Mutations of a helical minibinder against an oligoketide cyclase/lipid transport protein

The target surface covered by the binder is formed by strands, helices and loops rich in aromatic and aliphatic side chains, with charged and polar groups among them. It belongs to an oligoketide cyclase/lipid transport protein from Alphaproteobacteria. The binder has 93 residues and meets this surface with two helices.

Target sequence: MTTHAEQRLIHHTPEQLFDLVADVRRYPEFLPWCLAARIRERSSTTLVADLIIGFQMFKEQFTSHVSMDRENLVIEVEYAEGPFKYLKNRWKFIEHPDGCMIDFYVDFEFRSRLLQTVIESLFTEAVKRMVWAFEARADQLYSLQLKQG

Starting binder sequence: DEERIRRRERRRRRRFRSRMRQFSKEHSAVMDEVFEMFAELFGKLFKKLGGDDDDHDDEDDFRKLMALMPIFFLALHQFAIIIAMDAAEERRR

Structure prediction before any mutation:
Amino acid sequence: MTTHAEQRLIHHTPEQLFDLVADVRRYPEFLPWCLAARIRERSSTTLVADLIIGFQMFKEQFTSHVSMDRENLVIEVEYAEGPFKYLKNRWKFIEHPDGCMIDFYVDFEFRSRLLQTVIESLFTEAVKRMVWAFEARADQLYSLQLKQG
Amino acid sequence: DEERIRRRERRRRRRFRSRMRQFSKEHSAVMDEVFEMFAELFGKLFKKLGGDDDDHDDEDDFRKLMALMPIFFLALHQFAIIIAMDAAEERRR
């Protein structure tokens, strides 16, 4: 079992962020490795979607099971196919005077013991490096854009 | 009044999604570099932690993980993009 929990203040409303995360059909528009998304089933509280995911030369289809609670602004996603024994994550969008506090949580386990062992020992570092890389690259690009004026 | 409020809410949501799409397009090269760096990180960590055994099950599982890495980090990746876009908007102010 490997878990990661993080809270971040985002300067957008909880409803905007909830709607962004819940709108799985539009993931291909802004998640470049998500090539397609098709809604298989939908209700006011549940969503089942097939995602076509491509990275480099790899391309696979996966099914996401999504639980949506608009009143409490909570989204839960489950995936239990392929290499995952299970993958669960929860988004909670909490009202804040300056916008929204996102309470993000993920819990997962791989079927392969080797993959699980590697990931458990290195997961926190990999997540930190990923977030750092996005922030650092965004800062570089915005510095160049500011010099346009 | 109620219809006007709902139209304003739909317009706000459309504008937010449009900004998210534009940010992703403007930083597509960064996103590709992040994916490449992530793939390299997992590859290095596998080798460092004893991936030199010739066990066929472990090697096949690694190839499967690399093919499925984007779905494994779907939520984390989306979270990182939201963080980066919010930070960028704060700097513009």
């Amino acid at each position: 079992m490997t878990t990661h929990a993080e809270q971040r203040l985002i300067h957008h409303t909880p409803e905007q962020l909830f709607d962004l995360v819940a709108d799985v059909r539009r993931y291909p528009e802004f998640l470049p490795w998500c090539l397609a998304a098709r809604i298989r089933e939908r209700s006011s509280t549940t969503l089942v979607a097939d995602l076509i995911i491509g990275f480099q030369m790899f391309k696979e289809q996966f099914t996401s099971h999504v639980s949506m609670d608009r009143e409490n602004l909570v989204i839960e996603v489950e995936y239990a196919e392929g290499p995952f024994k299970y993958l669960k994550n929860r988004w909670k969008f909490i009202e804040h005077p300056d916008g929204c506090m996102i309470d993000f949580y993920v819990d997962f386990e791989f079927r392969s013991r080797l993959l699980q062992t590697v990931i458990e020992s290195l997961f926190t570092e990999a997540v930190k490096r990923m977030v750092w890389a996005f922030e650092a690259r965004a800062d570089q690009l915005y510095s160049l854009q500011l010099k346009q004026g | 009044d109620e219809e006007r409020i709902r139209r304003r809410e739909r317009r706000r949501r459309r504008r937010f999604r449009s900004r998210m799409r534009q940010f992703s397009k403007e930083h597509s090269a960064v996103m590709d570099e992040v994916f490449e760096m992530f793939a390299e990180l997992f590859g290095k960590l596998f080798k460092k932690l004893g991936g030199d055994d010739d066990d066929h099950d472990d090697e096949d599982d690694f190839r499967k993980l690399m093919a499925l890495m984007p779905i494994f980090f779907l939520a984390l990746h989306q979270f990182a993009i939201i963080i980066a876009m919010d930070a960028a908007e704060e700097r513009r102010r």

All structures and binding changes are computed rather than measured, and reflect a prediction of each variant's interface. Every mutation is in the binder. Each variant is made from and compared with the reference, the best design so far, which is initially the starting binder.

(1) Were the binder to take on Phe16→His and Phe35→Met, the predicted result would be weaker binding. Both sites are in helix 1, where Phe16 lies against target His12, Gln16, Leu17 and Leu20, and Phe35 against target Trp33 and Phe55. The variant cannot be placed reliably on the target. Losing two nonpolar rings may weaken packing, but the two effects cannot be separated.

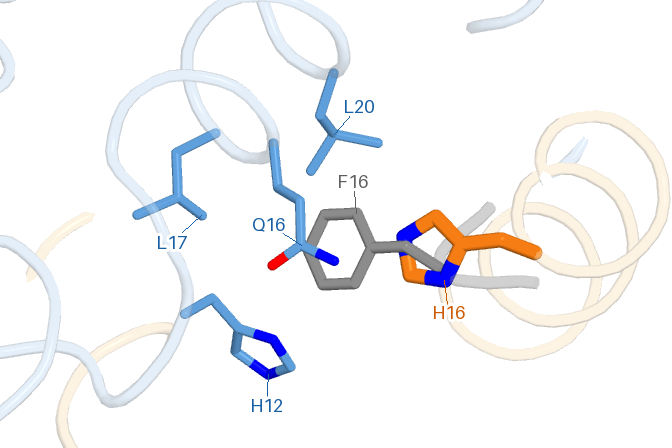
Phe16→His overlaid on the reference pose near target His12, Gln16, Leu17 and Leu20, with the old side chain gray, the new one orange and target residues blue. In every panel, a dashed line is a polar contact in that particular model; some don't hold up in repeat predictions, and the text doesn't count them.

(2) Binding is next examined for the Asp61→Glu variant, and the computed result is a loss relative to the reference. Asp61, in helix 2, has no stable partner on the target, and glutamate keeps its charge while adding one methylene group. The variant's binding mode is uncertain, and the contacts do not explain the loss.

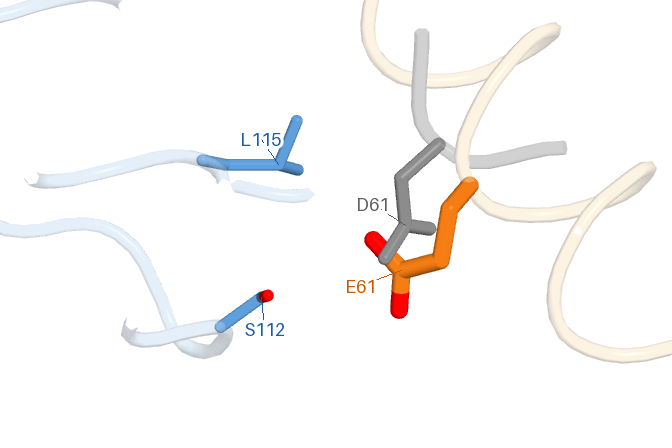
Asp61→Glu with target Ser112 and Leu115.

(3) With Pro70→Glu and Gln78→Glu installed, the design is expected to be an inferior binder. In helix 2 of the reference, Pro70 touches target Trp33 and Ile53. Gln78 sits among target Val21, Tyr27, Phe30, Leu31 and Trp91 and hydrogen bonds to Tyr27. No dependable complex emerges for the variant. Placing carboxylates in such nonpolar surroundings is probably costly, although neither mutation is tested alone.

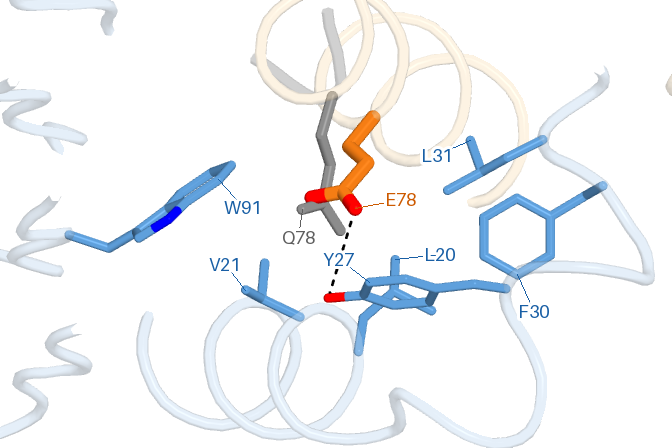
Gln78→Glu among target Val21, Tyr27, Phe30, Leu31 and Trp91.

(4) Introducing Met20→Trp would lower the modelled binding. Met20, in helix 1, rests on target Leu20 and Phe30. A rigid indole may not fit where the flexible methionine does, but the variant's placement is too uncertain to confirm this.

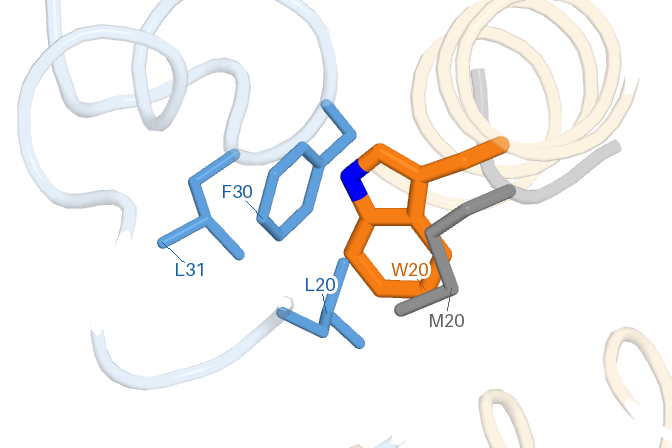
Met20→Trp overlaid on the reference pose beside target Leu20, Phe30 and Leu31.

(5) For the variant carrying Pro70→Val and Ile83→Trp, predicted binding falls below the reference. These helix 2 mutations replace the proline next to target Trp33 and Ile53 and the isoleucine next to target Arg8. The new contacts cannot be assigned with confidence. Altered backbone geometry at position 70 or added bulk at position 83 could each be responsible.

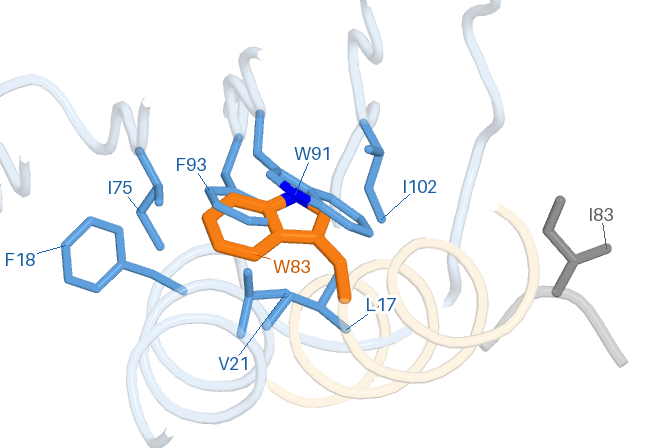
Ile83→Trp overlaid on the reference pose, with target Leu17, Phe18, Val21, Trp91 and Ile102.

(6) With Leu68→Phe and Asp86→Asn in place, the design is computed to be a weaker binder. In helix 2, Leu68 contacts target Phe62 and Pro83, while Asp86 lies against target Ile10 and hydrogen bonds to both the backbone and side chain of target His11. The variant has no well-defined bound arrangement. The larger ring may crowd its neighbours, or the neutral amide may accept hydrogen bonds less well than the carboxylate.

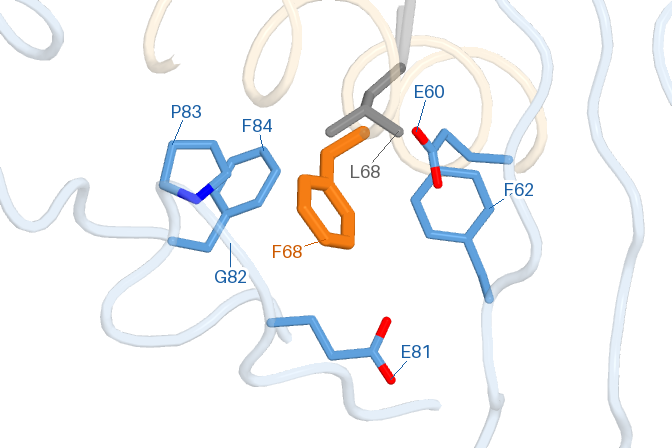
Leu68→Phe with target Glu60, Phe62, Pro83 and Phe84.

(7) Were the binder to adopt Asp58→Glu, the expected result would be reduced binding. Asp58, in helix 2, makes no persistent contact with the target, and the variant's position on the target is unresolved. No contact accounts for the effect of this conservative change. The starting binder remains the reference.

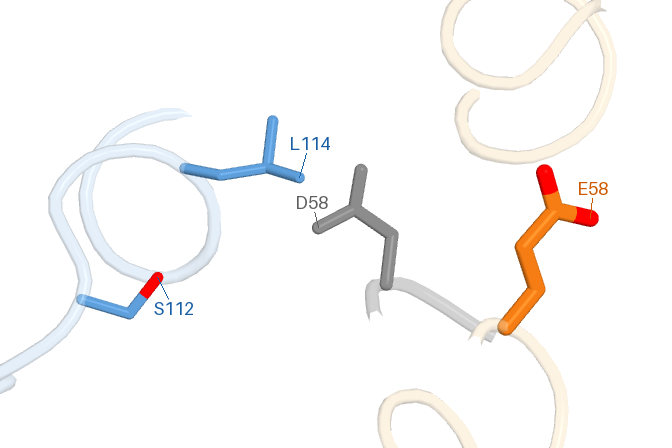
Asp58→Glu with target Ser112 and Leu114.

(8) Binding is examined for Leu45→Tyr together with Ala75→Gln, and the predicted result is a gain over the reference. In helix 1, Tyr45 keeps the leucine's contact with target Leu122, reaches target Val118 and Ser121, and hydrogen bonds to that serine. In helix 2, Gln75 stays against target Asn89 and Phe104 and adds a hydrogen bond to target Trp91. Elsewhere, binder Leu74 loses target Tyr27 and binder Leu76 loses target Phe123. Both longer side chains find a polar partner while preserving their packing, which may explain the gain, though neither can be credited alone. Both mutations are carried forward.

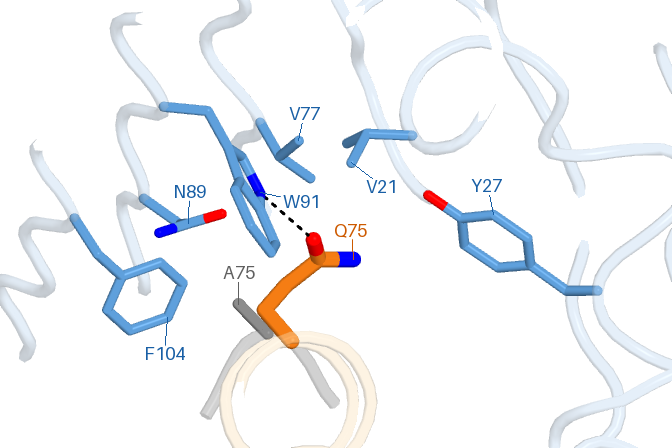
Ala75→Gln among target Tyr27, Val77, Asn89, Trp91 and Phe104.

(9) With Pro70→Leu installed, the design is predicted to be a far poorer binder. Pro70 lies against target Trp33 and Ile53, whereas the leucine variant yields no trustworthy complex. This mutation isolates a position earlier changed to glutamate and valine in pairs, also unfavorably. Hydrophobicity alone seems insufficient, and the compact proline ring or its effect on the shape of helix 2 may be what matters.

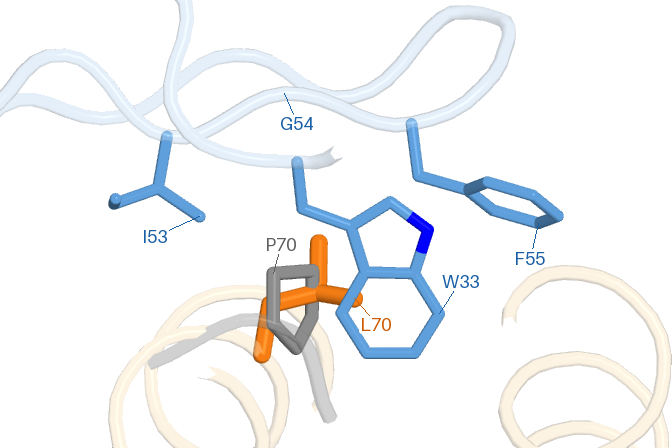
Pro70→Leu with target Trp33, Ile53, Gly54 and Phe55.

(10) Taking on Glu89→Thr would weaken the computed binding. Glu89, near the end of helix 2, hydrogen bonds to target His12, while the shorter threonine finds no lasting partner. Binder Ser28, Phe38 and Leu74 gain contacts with target Pro32, Ile119 and Tyr27, respectively, and binder Gln78 and Arg91 lose target Leu31 and Tyr142. The missing hydrogen bond is the most direct candidate for the decline.

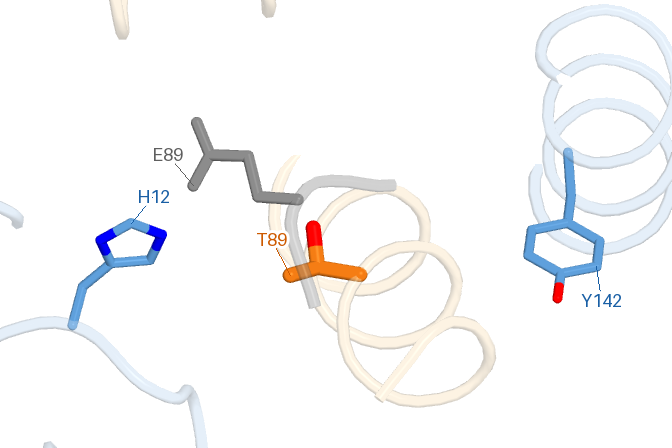
Glu89→Thr with target His12 and Tyr142.

(11) For the variant combining Phe73→Asp and Ile81→Trp, the modelled result is a large loss of binding relative to the reference. In helix 2, Phe73 contacts target Met130, and Ile81 only grazes target Phe30 and Leu31. How the variant would sit on the target is unclear. Exchanging an aromatic ring for a charge beside methionine is plausibly harmful, but the tryptophan may also be too large for its site.

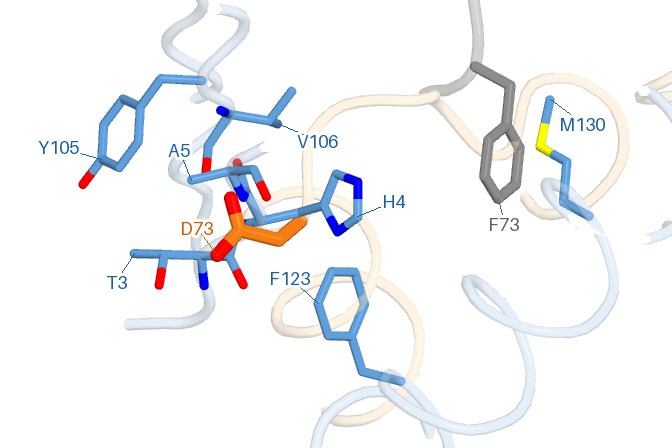
Phe73→Asp overlaid on the reference pose, with target His4, Val106, Phe123 and Met130.

(12) With Arg13→Lys installed, the design is expected to be a roughly equivalent binder. Arg13, in helix 1, forms a salt bridge with target Asp19, whereas lysine holds no consistent contact. Binder Phe23 and Leu74 pick up target Ala138 and Tyr27, respectively. The salt bridge may contribute little, or these contacts may offset its loss. The mutation is not retained.

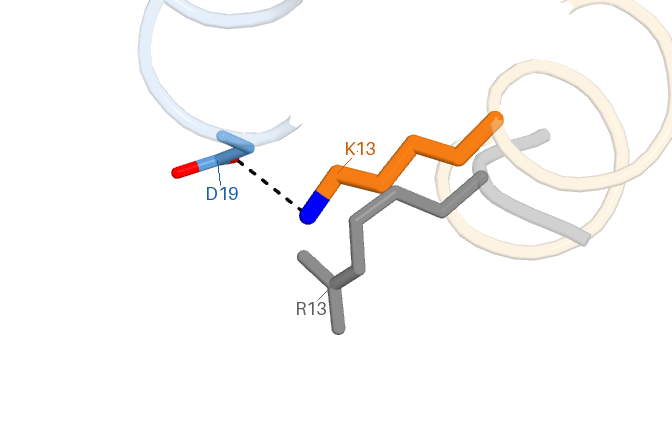
Arg13→Lys with target Asp19.

(13) Were the binder to take on Val30→Trp, predicted binding would decline. Val30, in helix 1, touches target Phe134 and Arg137, and tryptophan keeps both while adding target Ala133. Binder Asp32 gains a hydrogen bond to target Trp33, but binder Phe35 loses target Phe58. The contacts do not clearly explain the decline, although the larger ring may disturb the seating of the helix.

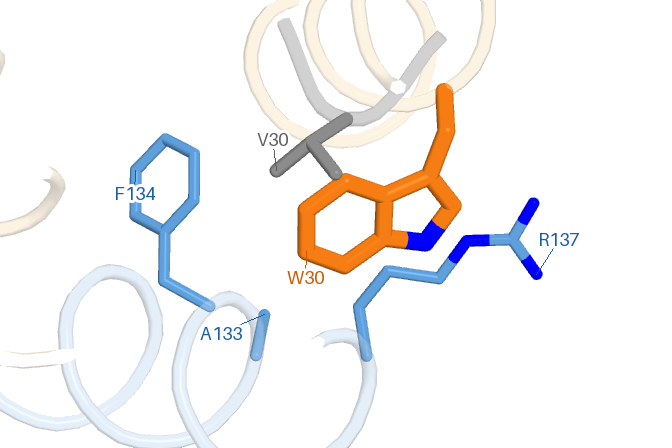
Val30→Trp with target Ala133, Phe134 and Arg137.

(14) Binding is examined for the Phe72→Val variant, and the computed result is a gain over the reference. Phe72, in helix 2, meets target Phe84, Phe108 and Phe123. Valine keeps the first two and exchanges Phe123 for target Phe110. Binder Leu65 moves from target Leu115 to Phe110, and binder Leu41 and Phe73 gain target Glu125 and Val127, respectively. Binder Pro70 and Gln78 lose target Ile53 and Phe30. A smaller nonpolar side chain may let the helix settle more comfortably against this aromatic cluster. The variant becomes the reference.

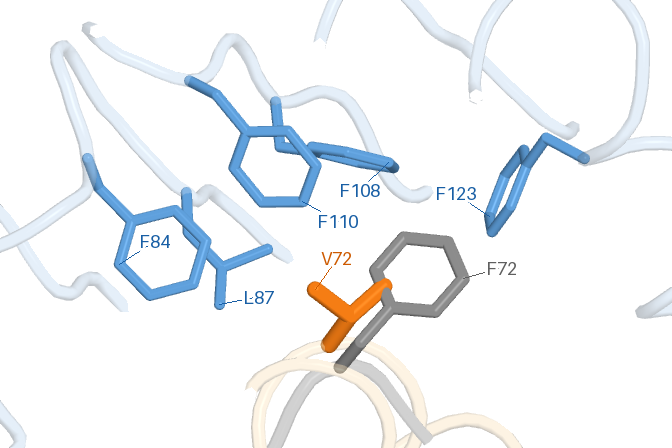
Phe72→Val among target Phe84, Leu87, Phe108, Phe110 and Phe123.

(15) With Arg13→Phe installed, the design is predicted to be a superior binder. The salt bridge to target Asp19 gives way to packing against target His12, Gln16 and Leu20. Binder Arg12 now touches target His12 and hydrogen bonds to the backbone of target His11, and binder Arg19 reaches target Tyr142. Binder Met20, His27 and Phe35 lose target Phe30, Phe134 and Trp33, respectively. Together with the little-changed lysine variant, this suggests that ring packing is worth more here than positive charge. The mutation is kept.

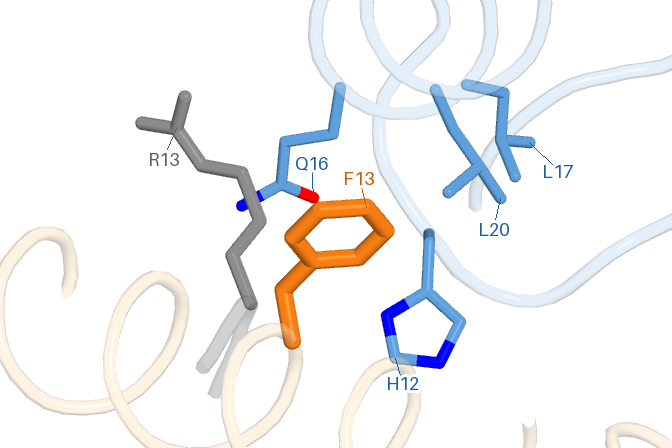
Arg13→Phe with target His12, Gln16, Leu17 and Leu20, the earlier binder overlaid on the new pose.

The best design overall is variant 15, which carries Arg13→Phe, Leu45→Tyr, Phe72→Val and Ala75→Gln. It is predicted to bind far better than the starting binder, and its interface is modelled with confidence.

Final binder sequence: DEERIRRRERRRFRRFRSRMRQFSKEHSAVMDEVFEMFAELFGKYFKKLGGDDDDHDDEDDFRKLMALMPIVFLQLHQFAIIIAMDAAEERRR

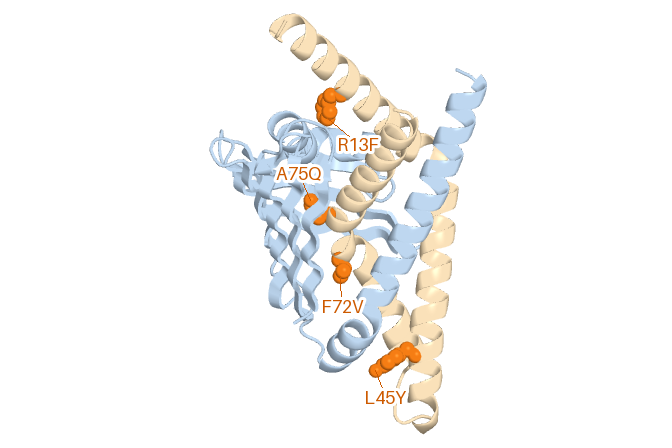
The final complex, with the target pale blue, the binder pale orange and side chains that differ from the start as orange spheres.

The predictions favor a largely nonpolar helix 2 with a few well-placed polar groups. Binder position 70 prefers proline, which ends up beside target Ile53 and Phe55, and position 72 does better with valine than phenylalanine against target Phe84, Phe108 and Phe110. Binder Phe73, His77 and Phe79 pack broadly, although none is tested alone. Gln75 and Gln78 offer neutral hydrogen bonding groups to target Trp91 and Tyr27, while the carboxylates of Asp86 and Glu89 engage target His11 and His12.

On helix 1, the predictions favor an aromatic ring at position 13, against target His12, Gln16 and Leu20, and moderately sized nonpolar residues at positions 20 and 30. Tyr45, favored jointly with Gln75, covers target Val118, Ser121 and Leu122, though its hydrogen bond is absent from the final model. The predictions argue against replacing Pro70, shortening Glu89 to threonine, or placing tryptophan at position 20 or 30. Paired mutations also caution against acidic residues at positions 70, 73 and 78, where the target offers mainly nonpolar partners. Even aspartate to glutamate changes at positions 58 and 61 are disfavored, so a residue without a stable target contact should not be assumed free to change.